Designing an antibody against a Holdemania PTS EIIA type-4 domain-containing protein

The site on this protein, built from helices and loops, mixes acids, a base and amides with a few hydrophobic side chains. An antibody covering it must replace the water around those polar groups with suitable partners while fitting the surface between them.

Target sequence: MRYLIAGHGDYAQGVLNTLKFFKDDLNNVDLLPYNNDFEQQLQAYLDRRDPAEPLCVVTDLVGGSVNLEAMRQLQTRDFYLISGANISLLLEMLFSEVSDGAQIEEIVNAAKDQMVYVNAMMGARSE

Starting antibody Fv: VH: QVQLQQSGGGLVQPGGSMKIFCAASGFDIKIYVIDWVRQSPEKGLEWVAEIKIPFDGLETYYAESVKGRFTITRDDSKSRMSLQMNSLRAEDTGIYYCSGGLDFLDYWGQGTTVTVSS VL: DIQLTQTPLSLPVSLGDQASISCRSSQSLVDSDGKNMLHWYLQKPGQSPKLLIYKASTRESGVPDRFSGSGSGTDFTLKISSVEAEDLGVYFCSQNVDLTTFGGGTKLEIK

In silico complex, binder last:
């Protein structure tokens, strides 16, 4: 599985830098920061990639400009698309041999449990 | 691919009412913003109404010329949308297109003619 | 209300000519992400409009390289480098920064 991380600002680089603390080999991770030419650059990336290698595109915000352009490309192209990923999701994707959308959906559903309000979990007094 | 198939339309007298329909196939319409656009020789292409997606709260917007007379609705479970047109006027005559897109007008139906004439 | 003004209204050409169509906006079409939300459509005779160029300069899938869009802010141009018979019809610009509006159209026709 190849991964393309796309997002505003330093999102893509920041995610990659974070993942490097946990996994040594990230040669299967590409970055595409949002910029004035993002739409053309995404099209070019998708045109030149190896179609035999499955692709998962990771975008920063559901419904944001990056996600909308990726969704537009998904209408005519074959890849997996996730958005709003936490670090737990991305680590599970990278350490697992993910091969289909059902596995991705299972991993996404499990990763939702890693977004917690810790004060409530510890039995802290309500605010 | 998304395909939009329109139905309804025809002749109606001034002050009358009509409902026109648009059905989507080939994709789940719930992620598409839905619009109606009409076309006439006098005014060219004129935006009429828009309805946002459920994720964004289904907000509706109307051109000033149709506010209070037209109602856009969507039924995502049936991949269908409609435009209810009341208090019709001669200037509402034209070809009505439904259009769908993620953030701008991308896919267009074939058009349906609405003629308001006495 | 953002007004779009297209010029020319009619553009007679010979096959193989370059064609250039202008769209001018009454207000800036730059959105919060810095993108020009100006789109170009072609309506062939008897058909509904079809998207050619979105966000000023990005070609839609399947649109030939002879089509290009340029411009920013309030002034935009669509160019056809070498007109073919299949390019004939009416070209519209559209914006969606504030609601949606359309230009008046430019008819590309054989002289």

All structures and changes in binding described here are computed, and none is measured. Numbering is sequential along each chain. Antibody residues are marked heavy or light, and the rest belong to the target. Each mutant is made from, and compared with, the best design so far.

1. Problem: What do light Y54N, in the framework, and light S57V, in CDR-L2, do to binding? Solution: Predicted binding is greatly reduced, and both are dropped. Light Y54 lies against E39, E69 and R72 and hydrogen-bonds to Q43 and E69, while light S57 hydrogen-bonds to Q40. Asparagine lacks the ring's reach and valine has no hydroxyl. Either could matter, but the mutant has no reliable modelled placement to inspect.

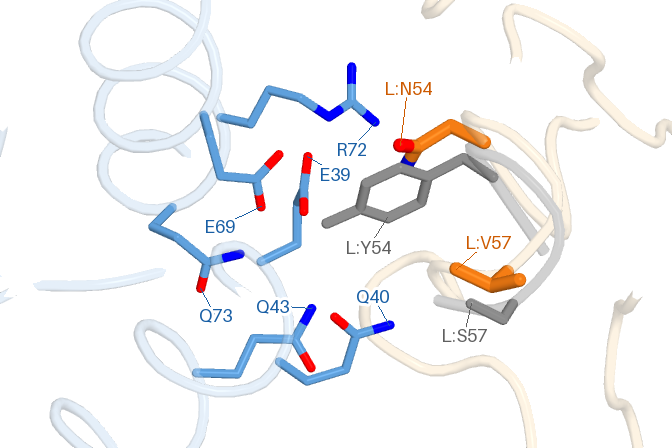
Light Y54N and S57V near target E39, Q40, Q43, E69 and R72, with old side chains gray, new ones orange and target residues blue. Here and below, any dashes link polar atoms that lie close in one sampled model; the text counts only contacts that most of the models share.

2. Problem: How does light D33Y, in CDR-L1, fare with light Y54D? Solution: The pair is predicted to be strongly deleterious and is discarded. Light D33 rests on Y34 and hydrogen-bonds to S65, where a ring may fit poorly. Aspartate at light 54 would put negative charge near E39 and E69. These are inferences, since the mutant's position on the target is uncertain.

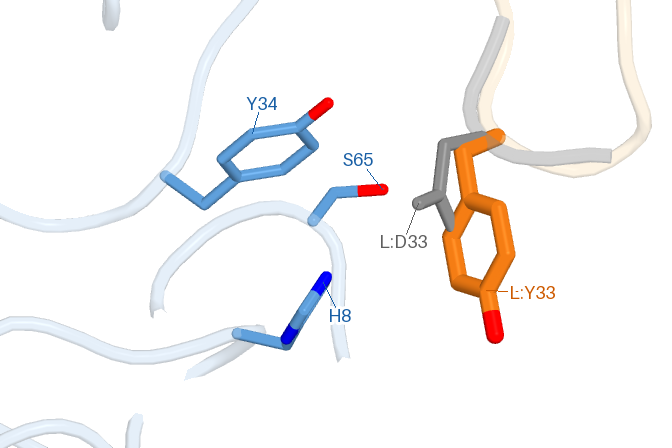
Light D33Y, laid onto the earlier design's pose, near target H8, Y34 and S65.

3. Problem: What follows from light K55R and light S57T, both in CDR-L2? Solution: Predicted binding is much weaker, so neither stays. Light K55 forms a salt bridge with E39, and light S57 bonds to Q40. The mutations preserve charge and hydroxyl respectively, but add bulk. Shape may be the difficulty, though no trustworthy complex emerges to show it.

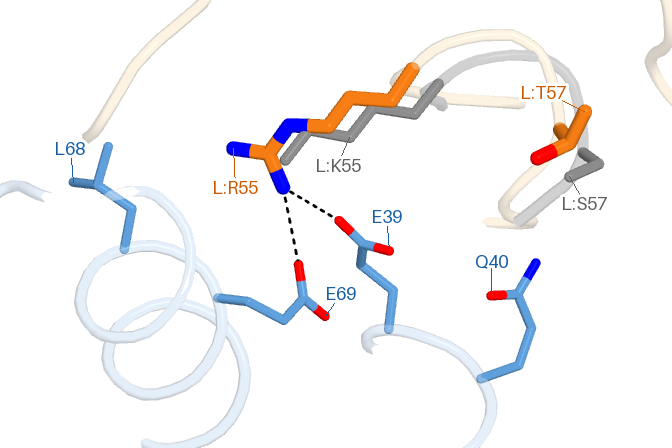
Light K55R and S57T near target E39, Q40, L68 and E69.

4. Problem: What is the effect of heavy L102I, in CDR-H3, with light E60D, in CDR-L2? Solution: Predicted binding is essentially unchanged, and the starting design stands. Heavy L102 contacts M71 and R72, whereas isoleucine meets L68, M71 and Q75. The shorter acid at light 60 keeps its salt bridge to R72. Heavy Y107 loses its bond to Q75 and light T58 its contact with E39, apparently at little net cost.

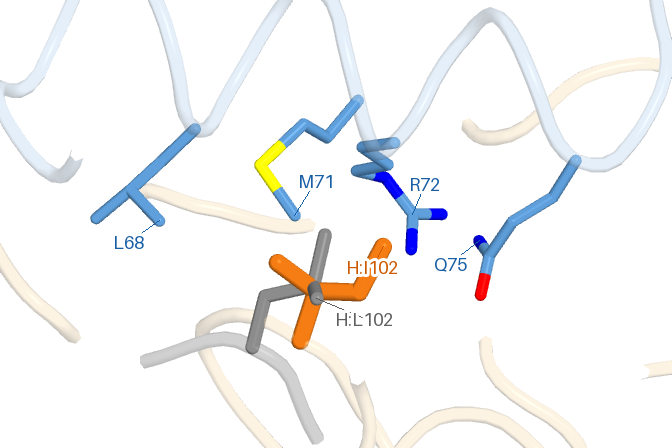
Heavy L102I near target L68, M71, R72 and Q75.

5. Problem: How do heavy Y32R, in CDR-H1, and heavy F55K, in CDR-H2, affect binding? Solution: They are predicted to be deleterious and are set aside. Heavy Y32 sits against Q75 and hydrogen-bonds to it, and heavy F55 touches the hydrophobic V62. Both rings become flexible cations, but without a dependable model of the complex the cause stays open.

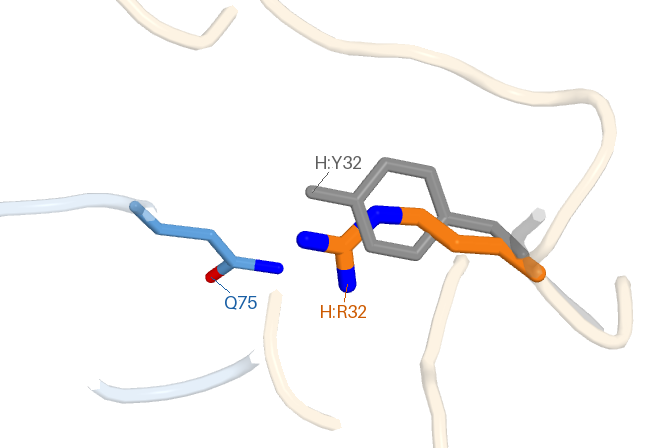
Heavy Y32R, laid onto the earlier design's pose, beside target Q75.

6. Problem: What happens with heavy Y32F and light E60V? Solution: The combination is predicted to be about neutral and is not adopted. Lacking the hydroxyl, heavy F32 only grazes Q75, and light V60 gives up the salt bridge to R72. Neither original interaction seems essential, perhaps because heavy Y107 and heavy D106 also serve those target residues.

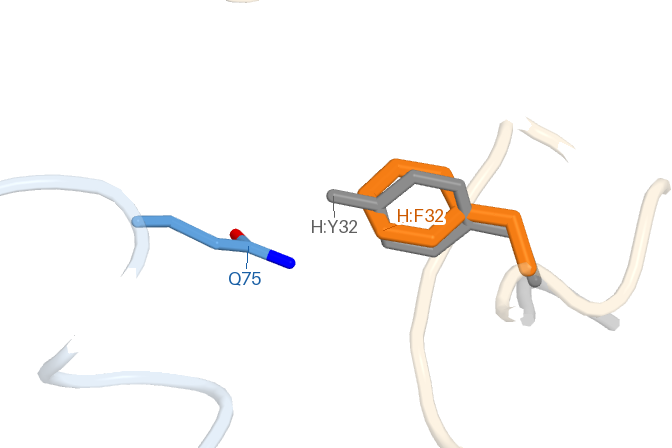
Heavy Y32F beside target Q75.

7. Problem: What comes of heavy F55V, heavy D103I and D106Q in CDR-H3, and light D33W? Solution: Predicted binding is sharply reduced, and all are rejected. The original residues contact V62, L68, R72, and Y34 and S65, respectively. Three acids disappear, including heavy D106, a salt-bridge partner of R72, and a bulky indole arrives near S65. The mutant cannot be placed reliably, and no single mutation can be blamed.

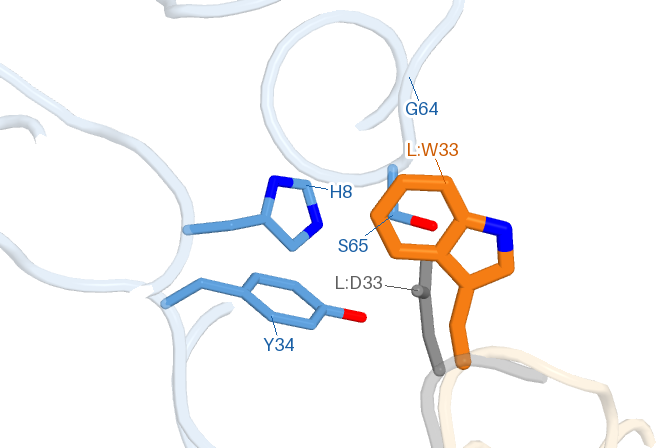
Light D33W, laid onto the earlier design's pose, near target H8, Y34, G64 and S65.

8. Problem: How does heavy I31F, in CDR-H1, perform with light Y54L? Solution: Predicted binding is far weaker, and neither is kept. Heavy I31 nestles against M71, where phenylalanine may crowd. Leucine at light 54 cannot make tyrosine's hydrogen bonds or offer R72 a flat ring. The bound arrangement is again unresolved. Every replacement of light Y54 so far accompanies a large predicted loss, though always alongside another mutation.

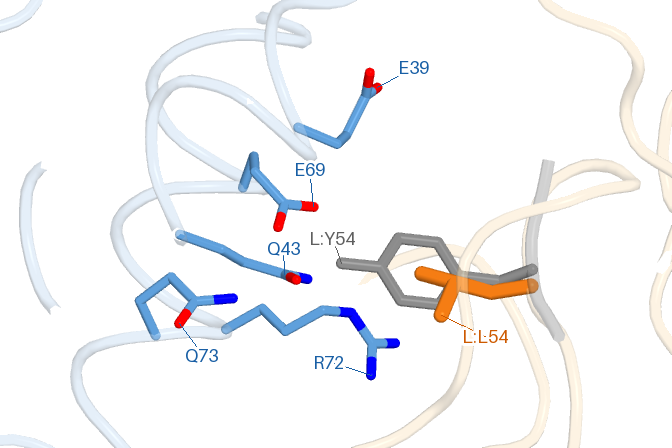
Light Y54L near target E39, Q43, E69, R72 and Q73.

9. Problem: What do heavy Y32K and heavy F104T, the latter in CDR-H3, achieve? Solution: Predicted binding is about the same, so the starting design remains. Lysine keeps a hydrogen bond to Q75, and threonine replaces ring contact with R72 by a hydrogen bond. Heavy D103 gains a salt bridge to R72, while heavy Y107 leaves Q75. The exchanges may cancel. Positive charge at heavy 32 is thus unlikely, by itself, to explain mutant 5.

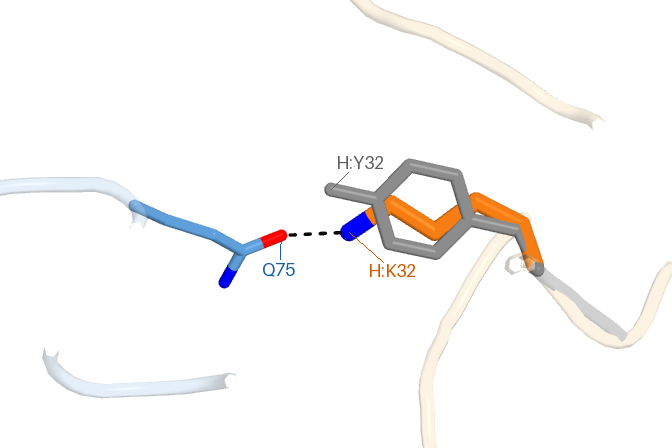
Heavy Y32K beside target Q75.

10. Problem: What results from light D33E with light S57R? Solution: Predicted binding is improved, and this becomes the best design so far. The longer glutamate keeps the contacts with Y34 and S65 and adds hydrogen bonds to H8 and Y34. Arginine trades serine's bond to Q40 for a salt bridge with D37 and a bond to the N36 backbone. Both seem to profit from reaching the target's loops, though their shares are unknown.

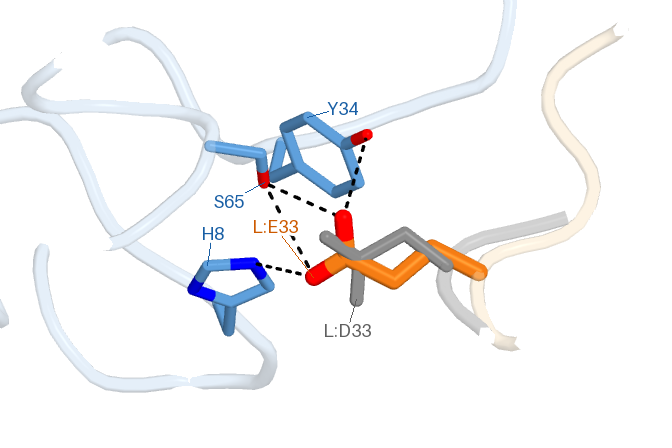
Light D33E near target H8, Y34 and S65.

11. Problem: How do heavy D106E and heavy Y107H, neighbors in CDR-H3, fare? Solution: They are predicted to be beneficial and are carried forward. Glutamate retains the salt bridge to R72 and also lies along that side chain. Histidine hydrogen-bonds to Q75, which tyrosine by now only brushes, and heavy L102 gains contact with L68. These gains apparently outweigh the loss of light E60's bridge to R72 and the closer approach of light K55 to that like charge.

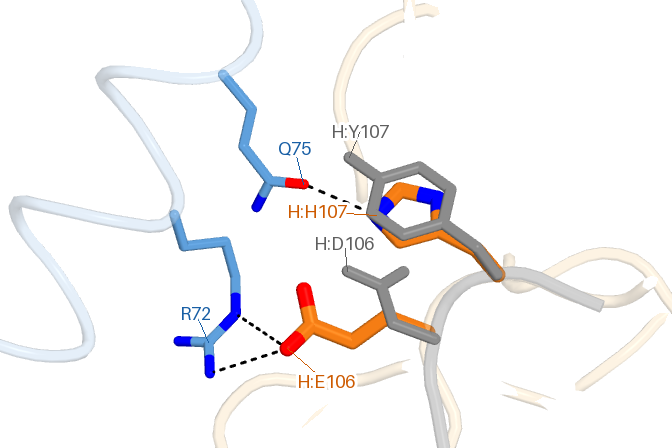
Heavy D106E and Y107H near target R72 and Q75.

12. Problem: What about heavy I34V, F55K and L105I, one in each heavy CDR, with light T58V in CDR-L2? Solution: Predicted binding is stronger, and all are kept. Heavy 34 and 105 make no persistent target contact before or after, heavy 55 just skims V62 either way, and light 58 stays against E39. Heavy E106 gains a bond to Q75, while light Y54 loses E39 and Q43. The contacts do not clearly explain the gain. Tolerance of heavy F55K here casts suspicion on heavy Y32R in mutant 5, although the background differs.

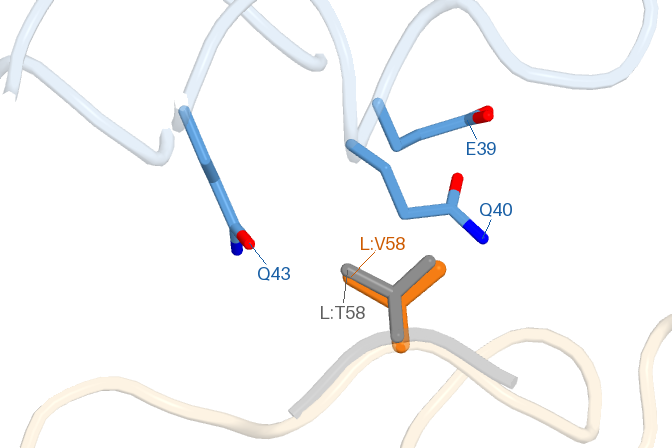
Light T58V near target E39, Q40 and Q43.

13. Problem: What do light E33D and light R57S do in this background? Solution: Predicted binding is greatly reduced, and the best design so far stands. Aspartate keeps its bond to S65 but loses those to H8 and Y34. Serine returns to Q40, abandoning D37 and the N36 backbone. This reversal of mutant 10 supports the longer pair without separating its members.

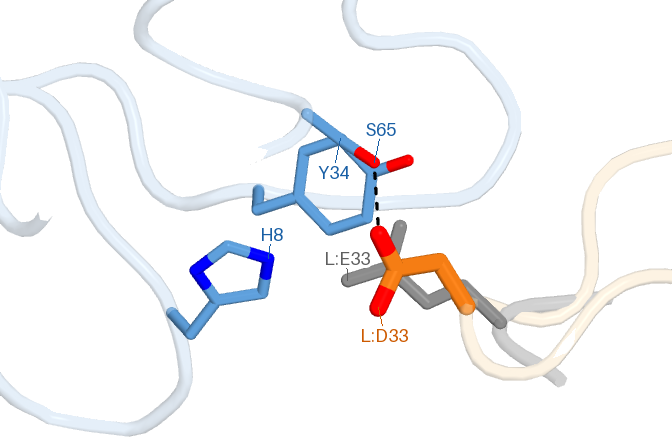
Light E33D near target H8, Y34 and S65.

14. Problem: What is the outcome of heavy Y32E with light K55A? Solution: The pair is predicted to be strongly deleterious and is not retained. Glutamate scarcely reaches Q75, and alanine forfeits the packing and salt bridge with E39, although it removes the like charge near R72. Heavy E106 and H107 lose their bonds to Q75, and light E33 its bond to Y34. Since mutant 6 tolerates losing heavy Y32's bond, the missing lysine is a plausible cause, but the new acid may also disturb the Q75 region.

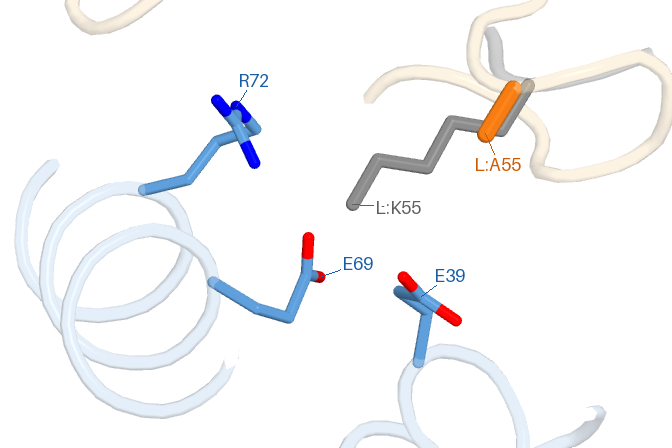
Light K55A near target E39, E69 and R72.

The best design overall is mutant 12, with much stronger predicted binding than the start and a confidently modelled interface. It carries heavy I34V, F55K, D106E, L105I and Y107H, and light D33E, S57R and T58V.

Final sequence: VH: QVQLQQSGGGLVQPGGSMKIFCAASGFDIKIYVVDWVRQSPEKGLEWVAEIKIPKDGLETYYAESVKGRFTITRDDSKSRMSLQMNSLRAEDTGIYYCSGGLDFIEHWGQGTTVTVSS VL: DIQLTQTPLSLPVSLGDQASISCRSSQSLVDSEGKNMLHWYLQKPGQSPKLLIYKARVRESGVPDRFSGSGSGTDFTLKISSVEAEDLGVYFCSQNVDLTTFGGGTKLEIK

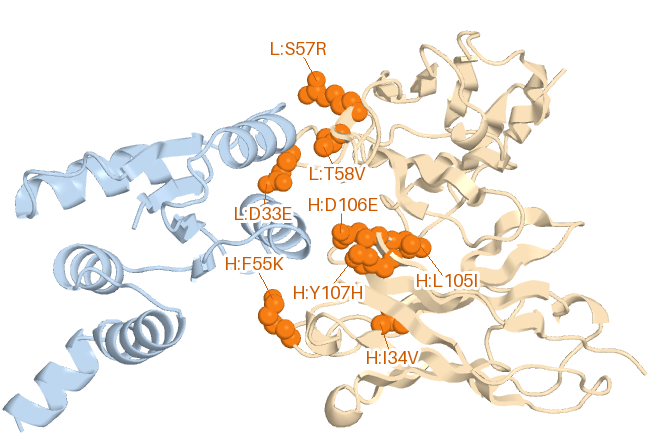
The final complex, with the target pale blue, the antibody pale orange and side chains that differ from the start as orange spheres.

For this target, the predictions favor long, complementary side chains at the loops: glutamate at light 33 for H8, Y34 and S65, together with arginine at light 57 for N36 and D37. They favor keeping lysines at light 35 (never varied) and light 55 for E39, and tyrosine at light 54 against E69 and R72. Around R72 and Q75 they favor glutamate at heavy 106 with histidine at heavy 107, supported by heavy D103, while aliphatic residues at heavy 31 and 102 cover M71. Heavy 55, heavy 104 and light 60 appear more forgiving, and heavy 32 accepts some substitutions. With the caution that every mutation is tested in company, the predictions argue against replacing light Y54 or K55, putting large rings at light 33, shortening light 33 and 57 together, or stripping the acids from CDR-H3.